Q: What surface of the target does this binder cover?

A: The target is a bacterial HEPN domain-containing protein. The binder, a 67-residue minibinder, lays two helices across a mostly helical face where aromatic and aliphatic side chains sit among polar ones. Structures and outcomes alike are computed rather than measured, with each effect drawn from a comparison of predicted interfaces.

Q: The target's sequence is: MSAEKNISEARRWLKTAEDDLEAALVLFENSKFPYACFLAQQAGEKALKAVWYAADADPWCHSVLKLVNDLEEIDLKLYARLRPLKKSAGLLDKFYIPTRYPNGLPDLTPAEVYNVEDAASGLDAARKIISASRELTEEAG

The starting binder's sequence is: FPRQNGRKLTKREVELVDEAFNRTMAAAQGAHALYERTGDPRFGREFDELAEAALRLALRLLESLAQ

Computed backbone of the complex, before any changes:
């Protein structure tokens, strides 16, 4: 895949990530917190996939934290730039993988466990990841 | 639960979307766990499909809120 096509693909993913974050904000403003958490995770995941495509690499998973960690094997400079966001990435992973565990909240749905504070934290995490991913994608172009 | 685009969902329809979203996310968790345990790409594809279904439900709700 050409460098020009890699950057075009990366920009497409980044735009979709930004659209997901915008949707998450509207859902948050309407107190739809489980949906806002889900879209925040999707936004973070897509933003990191943009970085992977810009680096001519195939993103292999849906874990936001794993997408950061695995960059260590792909491009150490990119990994160093994203390493400070590992906590944010780990937080977003909790929203994509429901927290219904037997010894935690066995009888609760995601809608019953995610509140305004969860959604606000997720939006902040997604915003930080998108911001870093945009900078890195622009530098690659 | 696709509805006619552009119209506001009723209270009952919102409840049905919430129920479908919750079931879809629970199923995605199951597919994710099986993919992590087995490495079988069929579970990875199932996970992708369920995430897309959850996204469509979220977007339909968003469209209703924009009315």
């Amino acid at each position: 895949m050409s460098a020009e096509k890699n950057i075009s693909e990366a920009r497409r993913w980044l735009k979709t990530a930004e659209d997901d974050l915008e949707a998450a904000l509207v859902l948050f403003e309407n107190s739809k917190f489980p949906y806002a958490c889900f879209l925040a995770q999707q936004a973070g995941e897509k933003a990191l996939k943009a970085v992977w495509y810009a680096a001519d690499a195939d993103p292999w998973c849906h874990s936001v934290l794993k997408l950061v960690n695995d960059l260590e094997e792909i491009d150490l400079k990119l990994y160093a730039r994203l390493r400070p966001l590992k906590k944010s990435a780990g937080l977003l992973d909790k929203f994509y993988i429901p927290t219904r565990y037997p010894n935690g909240l066995p009888d609760l749905t995601p809608a019953e466990v995610y509140n305004v504070e969860d959604a606000a934290s997720g939006l902040d995490a997604a915003r930080k990841i998108i911001s870093a991913s945009r900078e890195l994608t622009e530098e690659a172009g | 639960f696709p509805r006619q685009n552009g119209r506001k969902l009723t209270k009952r329809e919102v409840e049905l979307v919430d129920e479908a979203f919750n079931r879809t996310m629970a199923a995605a968790q199951g597919a994710h766990a099986l993919y992590e345990r087995t490495g079988d790409p069929r579970f990875g594809r199932e996970f992708d499909e369920l995430a897309e279904a959850a996204l469509r439900l979220a977007l339909r709700l968003l469209e209703s809120l924009a009315q």

How are the designs compared?

A: Each is an edited copy of the parent, the best binder so far, and is judged against it. Edits carry forward only when a design becomes the parent.

Q: Ala51, in the binder's second helix, rests against target Tyr96. What does Ala51Val do?

A: The design is predicted to bind better and becomes the parent. Valine contacts target Phe38 instead, and its branched, nonpolar side chain probably fills the space beside that ring more fully.

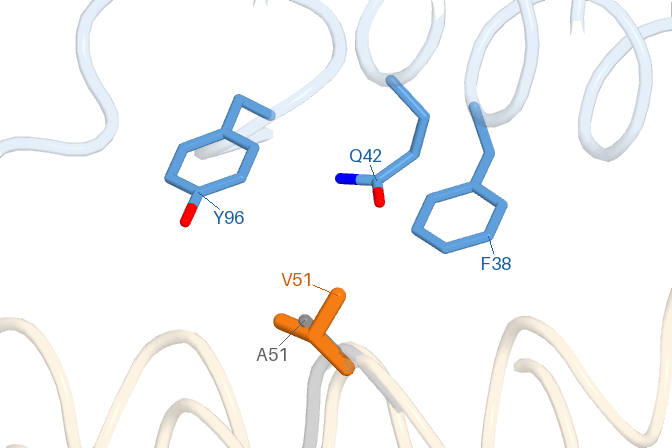
Ala51Val is shown with the old side chain gray, the new one orange, and target Phe38, Gln42 and Tyr96 blue. Each close-up shows one of several predicted models, with close polar atoms joined by dashes; the text goes by what most predictions agree on, which may be fewer bonds.

Q: Phe21, in the first helix, lies against target Tyr35 and Phe38. What about Phe21Ile?

A: The modelled interface deteriorates sharply, and the binder can no longer be placed reliably. Isoleucine is also hydrophobic, so this aromatic patch seems to need the reach and flat face of a ring.

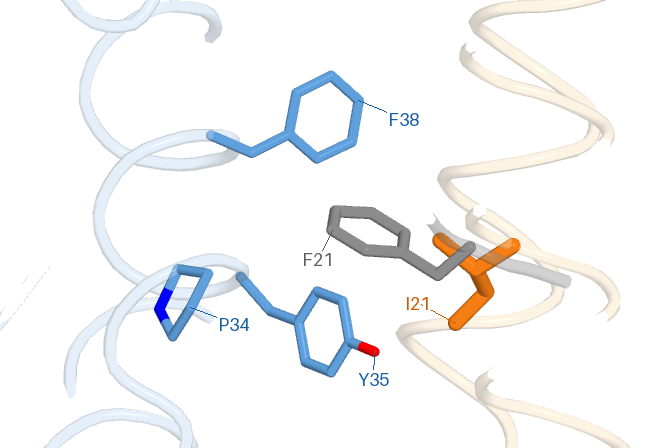
Phe21Ile is shown with target Pro34, Tyr35 and Phe38.

Q: His32 in the first helix touches target Ile97, and Leu61 in the second touches target Leu27, Lys32 and Tyr35. How does His32Leu/Leu61Tyr fare?

A: It is predicted to bind worse. Leu32 still meets target Ile97, while Tyr61 keeps Leu27 and Lys32 but loses Tyr35. That loss may matter, though neither edit is isolated.

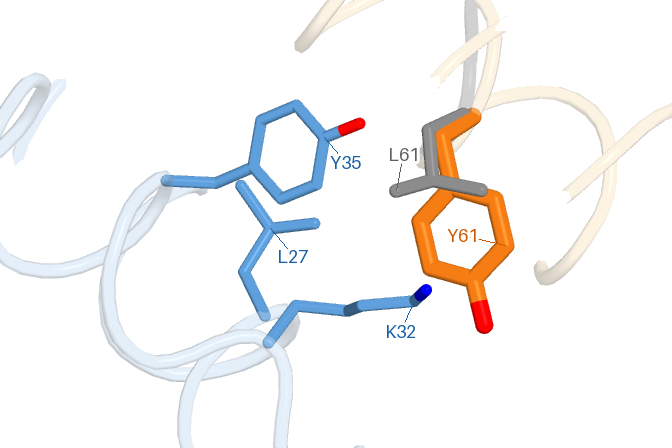
Leu61Tyr appears beside target Leu27, Lys32 and Tyr35.

Q: Leu65, near the end of the second helix, sits against target Asn30. What follows from Leu65His?

A: It is predicted to destabilize the complex greatly, leaving no trustworthy arrangement. Histidine may suit this edge poorly, but the contacts do not explain so large an effect.

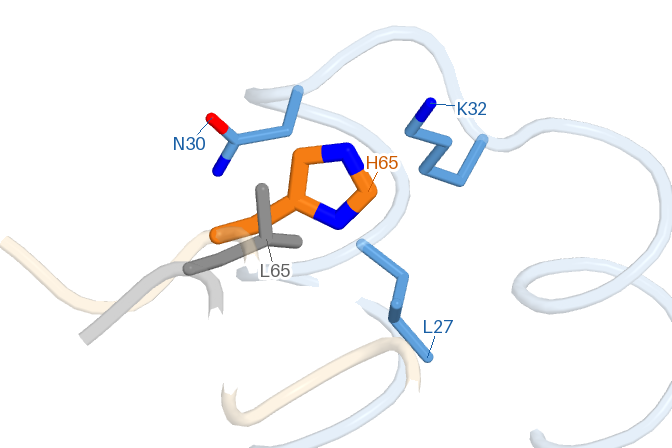
Leu65His is overlaid on the parent's pose, near target Leu27, Asn30 and Lys32.

Q: Asn22, in the first helix, only grazes target Thr109. And Asn22Phe?

A: Predicted binding is about the same, so the parent stays. The ring reaches target Tyr101 and Pro110, apparently for little net benefit.

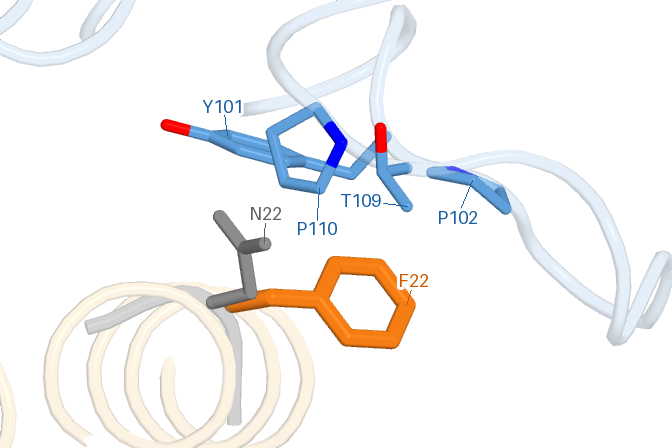
Asn22Phe is drawn with target Tyr101, Pro102, Thr109 and Pro110.

Q: Phe47, in the second helix, contacts target His62 and Tyr96, and Leu65 contacts target Asn30. What does Phe47Met/Leu65Phe do?

A: This design is predicted to bind far worse. Met47 only skims target His62, Tyr96 and Ile97, while Phe65 meets target Leu27, Asn30 and Lys32. First-helix contacts also rearrange around target Ile97. Looser packing at position 47 could contribute, but the cause cannot be pinned on either edit.

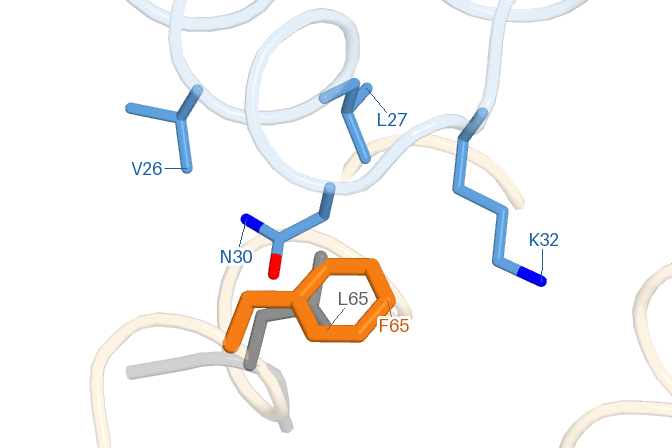
Leu65Phe is shown with target Val26, Leu27, Asn30 and Lys32.

Q: Leu59, within the second helix, just brushes target Ala23. What happens with Leu59Pro?

A: The modelled interface deteriorates severely, with no dependable placement of the binder. Proline lacks the backbone hydrogen bond donor that a helix needs, so it probably distorts this one.

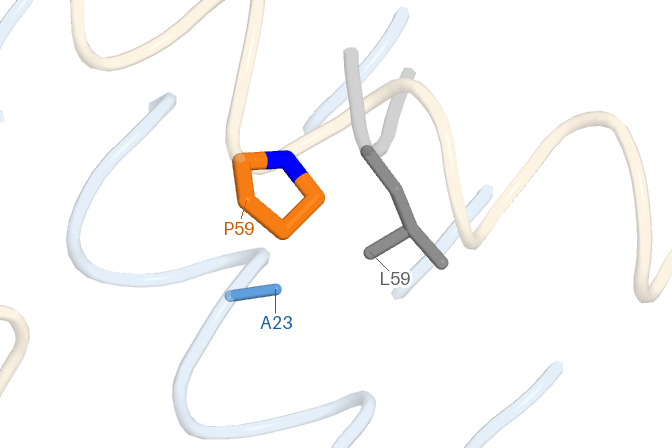
Leu59Pro appears beside target Ala23.

Q: Its neighbour Ala58 sits against target Tyr35. What about Ala58Asn?

A: Predicted binding is much worse, and the binder's position becomes uncertain. A larger, polar side chain probably fits badly where a methyl group lies close to the target's ring.

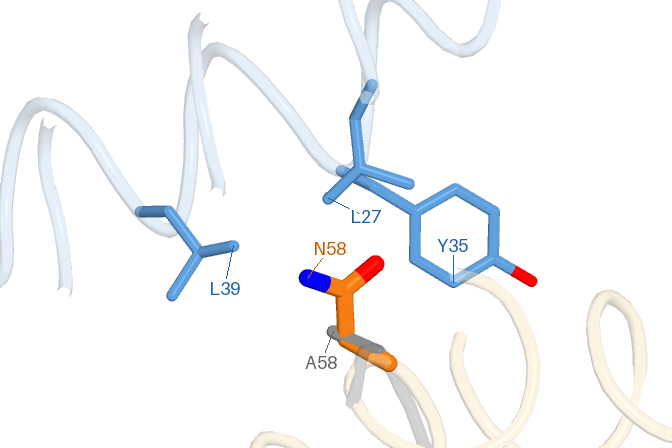
Ala58Asn is overlaid on the parent's pose, near target Leu27, Tyr35 and Leu39.

Q: Leu55, in the second helix, leans on target Phe38. How does Leu55Thr fare?

A: The modelled interface improves, and this becomes the parent, with Val51 retained. Threonine still touches target Phe38. A smaller, more polar side chain may sit more comfortably here, though the unchanged contact offers no clear explanation.

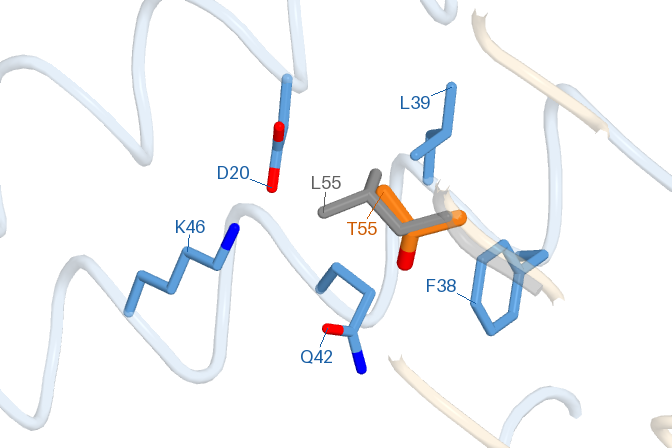
Leu55Thr is drawn with target Asp20, Phe38, Leu39, Gln42 and Lys46.

Q: Gln29 in the first helix grazes target Pro98 and Thr99, and Leu62 in the second contacts target Ala23 and Val26. What does Gln29Thr/Leu62Phe do?

A: Predicted binding hardly changes, and neither edit is kept. Thr29 hydrogen bonds to the backbone of target Tyr101 and touches Pro102, while Phe62 adds target Leu27. Binder Met25 trades target Pro110 for Ile97 and Tyr101, so the packing may simply be redistributed.

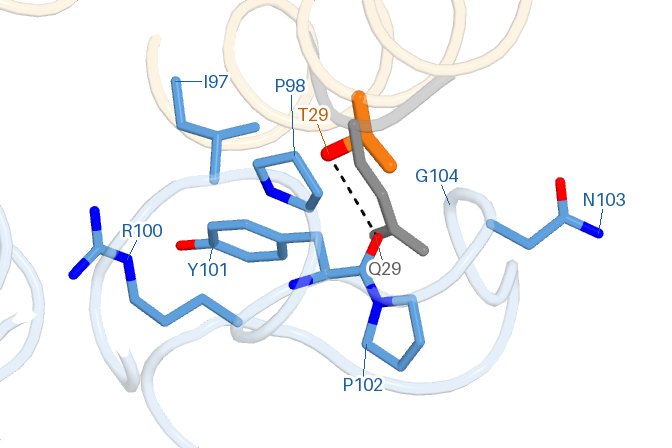
Gln29Thr is shown with target residues including Pro98, Tyr101 and Pro102.

Q: In this parent, Asn22 rests on target Thr109, and Leu61 on target Leu27, Lys32 and Tyr35. And Asn22Gln/Leu61Ala?

A: The pair is predicted to destabilize the complex. Gln22 moves to target Pro110, which binder Met25 loses, and Ala61 retains only target Tyr35. The shorter reach at 61 is a plausible cause, though the edits are not separated.

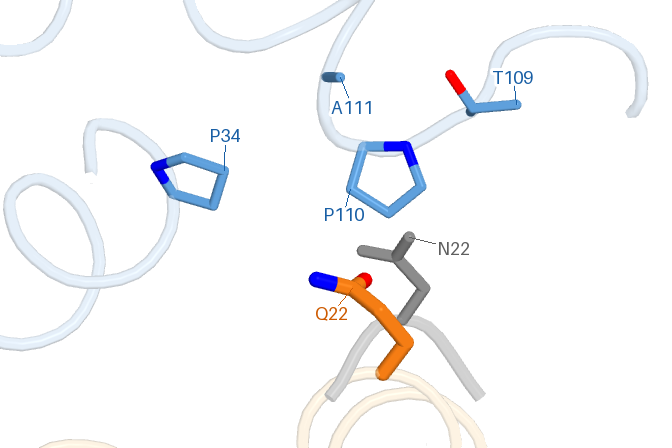
Asn22Gln appears with target Pro34, Thr109, Pro110 and Ala111.

Q: Ala58 now contacts target Tyr35 and Leu39. What comes of Ala58Leu?

A: It is predicted to bind far worse. Leucine adds target Phe38, but the binder shifts: its Val51 loses Phe38, and its Asp18 loses a backbone hydrogen bond with target Tyr35. Since polar asparagine and nonpolar leucine both fare badly, size is the likely problem.

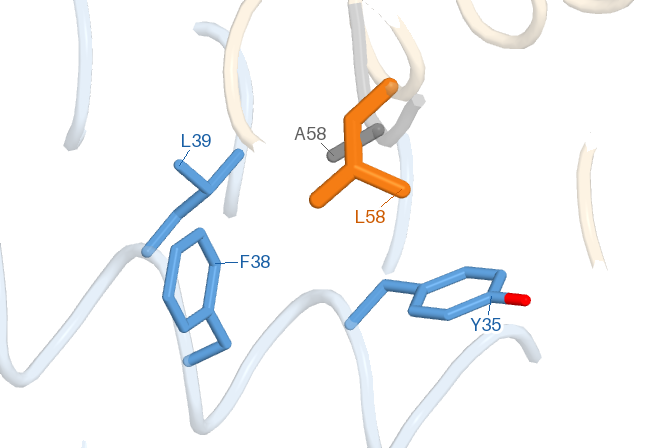
Ala58Leu is drawn with target Tyr35, Phe38 and Leu39.

Q: Leu59 lightly touches target Ala23, and Leu62 lies against target Ala23 and Val26. What does Leu59Tyr/Leu62Ala do?

A: It is predicted to stabilize the complex, and both edits pass into the parent. Tyr59 contacts target Asp19, Asp20, Ala23 and Leu39, hydrogen bonding to the side chain and backbone of Asp20. Ala62 touches target Ala23, Val26 and Leu27. The binder shifts, and its Phe1 meets target Asp19 and Glu22. Tyrosine's hydroxyl plausibly suits this acidic patch while alanine allows a closer approach, but the credit belongs to the pair.

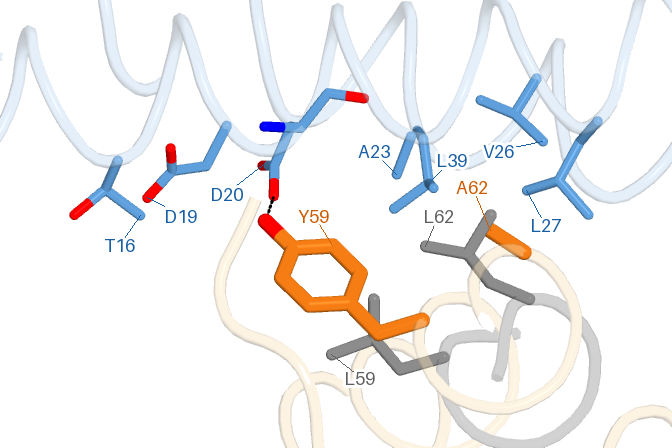
Leu59Tyr/Leu62Ala is shown with target residues including Asp19, Asp20, Ala23, Val26 and Leu39.

Q: Phe1, in the binder's opening loop, touches target Asp19, Glu22 and Ala23, with a backbone hydrogen bond to Glu22. Gln29 bonds to the backbone of target Tyr101. What about Phe1Tyr/Gln29Trp?

A: The modelled interface is about as good as before, so the parent stands. Tyr1 keeps the same contacts. Trp29 gives up the hydrogen bond and lies against target Ile97, Pro98, Tyr101 and Pro106. Binder Arg3 gains a salt bridge to target Glu22, but some first-helix contacts disappear, perhaps offsetting the gains.

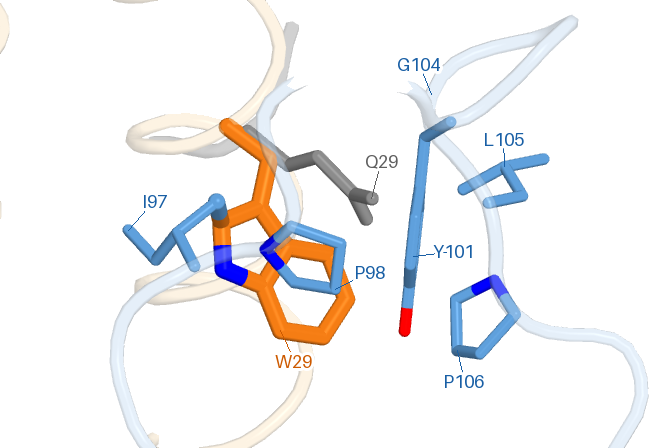
Gln29Trp appears with target residues including Ile97, Pro98, Tyr101 and Pro106.

Q: Phe47 now contacts target His62, Tyr96, Ile97 and Pro98, and Leu65 contacts target Asn30 and Lys32. How does Phe47Leu/Leu65Tyr fare?

A: It is predicted to bind about equally well and is not kept. Leu47 only grazes target Tyr96, Tyr65 adds target Leu27, and binder Asp18 forms a salt bridge with target Lys32. Gains may balance losses, and a ring at 65 seems tolerable in this setting.

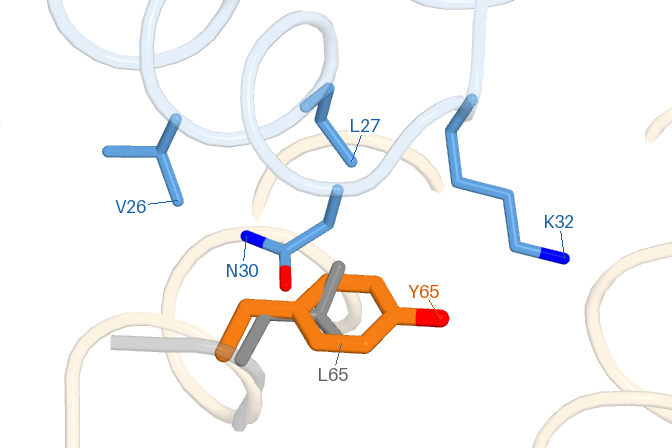
Leu65Tyr is drawn with target Val26, Leu27, Asn30 and Lys32.

Q: Leu61 still meets target Leu27, Lys32 and Tyr35. What does Leu61Phe do?

A: There is little predicted change, and leucine stays. The ring keeps the same partners while binder Leu65 loses target Lys32, so extra bulk appears to add nothing.

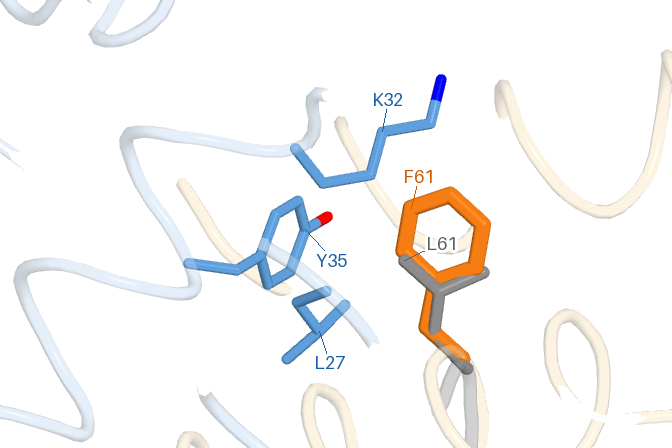
Leu61Phe is shown with target Leu27, Lys32 and Tyr35.

Q: Gln29 bonds to the backbone of target Tyr101, and Ala62 touches target Ala23, Val26 and Leu27. And Gln29Leu/Ala62Ile?

A: The modelled interface deteriorates. Leu29 contacts target Ile97, Pro98, Tyr101 and Gly104 but cannot make that hydrogen bond. Ile62 keeps its partners, while binder Phe1, Pro2 and Tyr59 stop packing against target Asp19, although Tyr59 gains a bond to its backbone. Either the lost bond at 29 or bulk at 62 could be responsible.

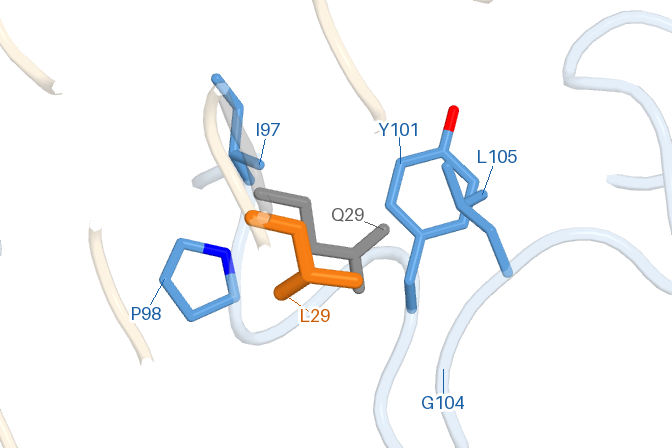
Gln29Leu appears with target Ile97, Pro98, Tyr101, Gly104 and Leu105.

Q: With Phe47 against target His62, Tyr96, Ile97 and Pro98, what happens with Phe47Lys?

A: Predicted binding stays roughly level, and the parent is retained. Lysine hydrogen bonds to target His62 and Tyr96. Both rings carry polar groups, so these bonds may substitute for the lost packing.

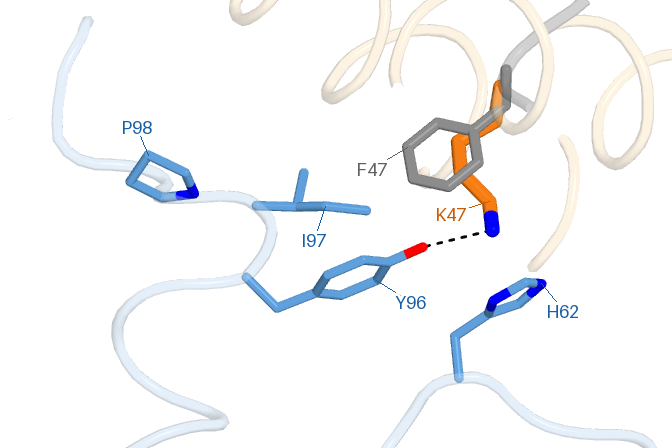
Phe47Lys is drawn with target His62, Tyr96, Ile97 and Pro98.

Q: What about Leu61Lys, where the leucine lies against target Leu27, Lys32 and Tyr35?

A: The complex is predicted to be about as stable, so the parent stays. Lysine keeps those contacts, probably through its long hydrocarbon stem, despite bringing a positive charge close to target Lys32.

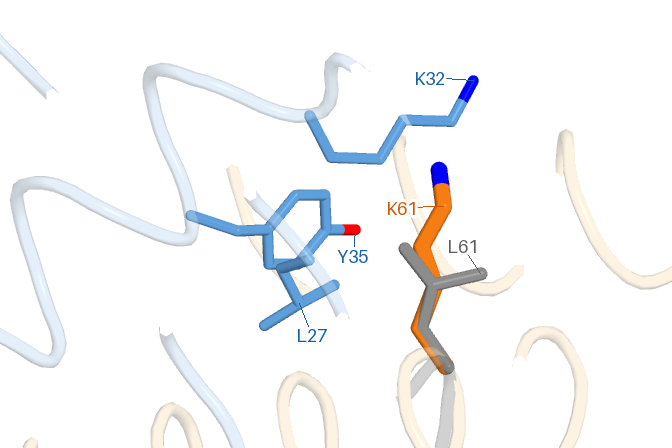
Leu61Lys is shown with target Leu27, Lys32 and Tyr35.

Q: Which design ranks best overall?

A: The one carrying Ala51Val/Leu55Thr/Leu59Tyr/Leu62Ala. It is predicted to bind far better than the start, and its interface is modelled with confidence.

Its sequence is: FPRQNGRKLTKREVELVDEAFNRTMAAAQGAHALYERTGDPRFGREFDELVEAATRLAYRLAESLAQ

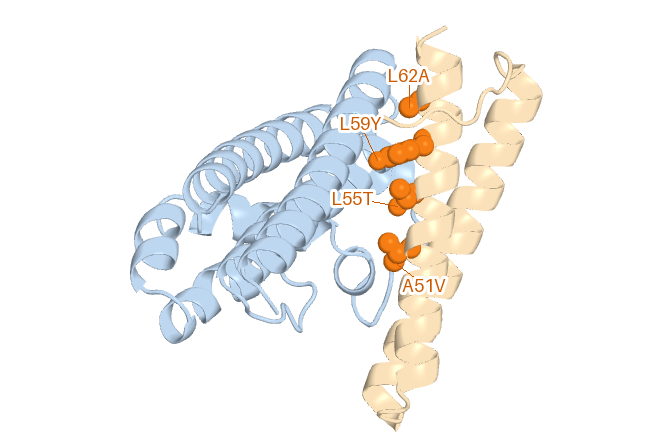
The whole final complex is shown with the target pale blue, the binder pale orange, and side chains that differ from the start as orange spheres.

Q: What does this target want from a binder?

A: The predictions favor a close fit around target Tyr35 and Phe38, with an aromatic ring at binder position 21, alanine at 58, and compact valine and threonine at 51 and 55. Along the target helix bearing Asp20 and Ala23, they favor a hydrogen-bonding tyrosine at 59 paired with alanine at 62.

Other binder positions allow more choice. Position 61 accepts leucine, phenylalanine or lysine, all of which span target Leu27, Lys32 and Tyr35. Position 47 accepts either ring packing or hydrogen bonds with target His62 and Tyr96. Larger rings at 22 and 29 add contacts without a predicted gain in the designs that carry them.

The predictions disfavor enlarging binder Ala58, replacing Phe21 with isoleucine, putting proline inside the second helix, and placing histidine at 65. Leucine is the safest choice at 65, since the designs with phenylalanine or tyrosine there give mixed outcomes and also alter position 47.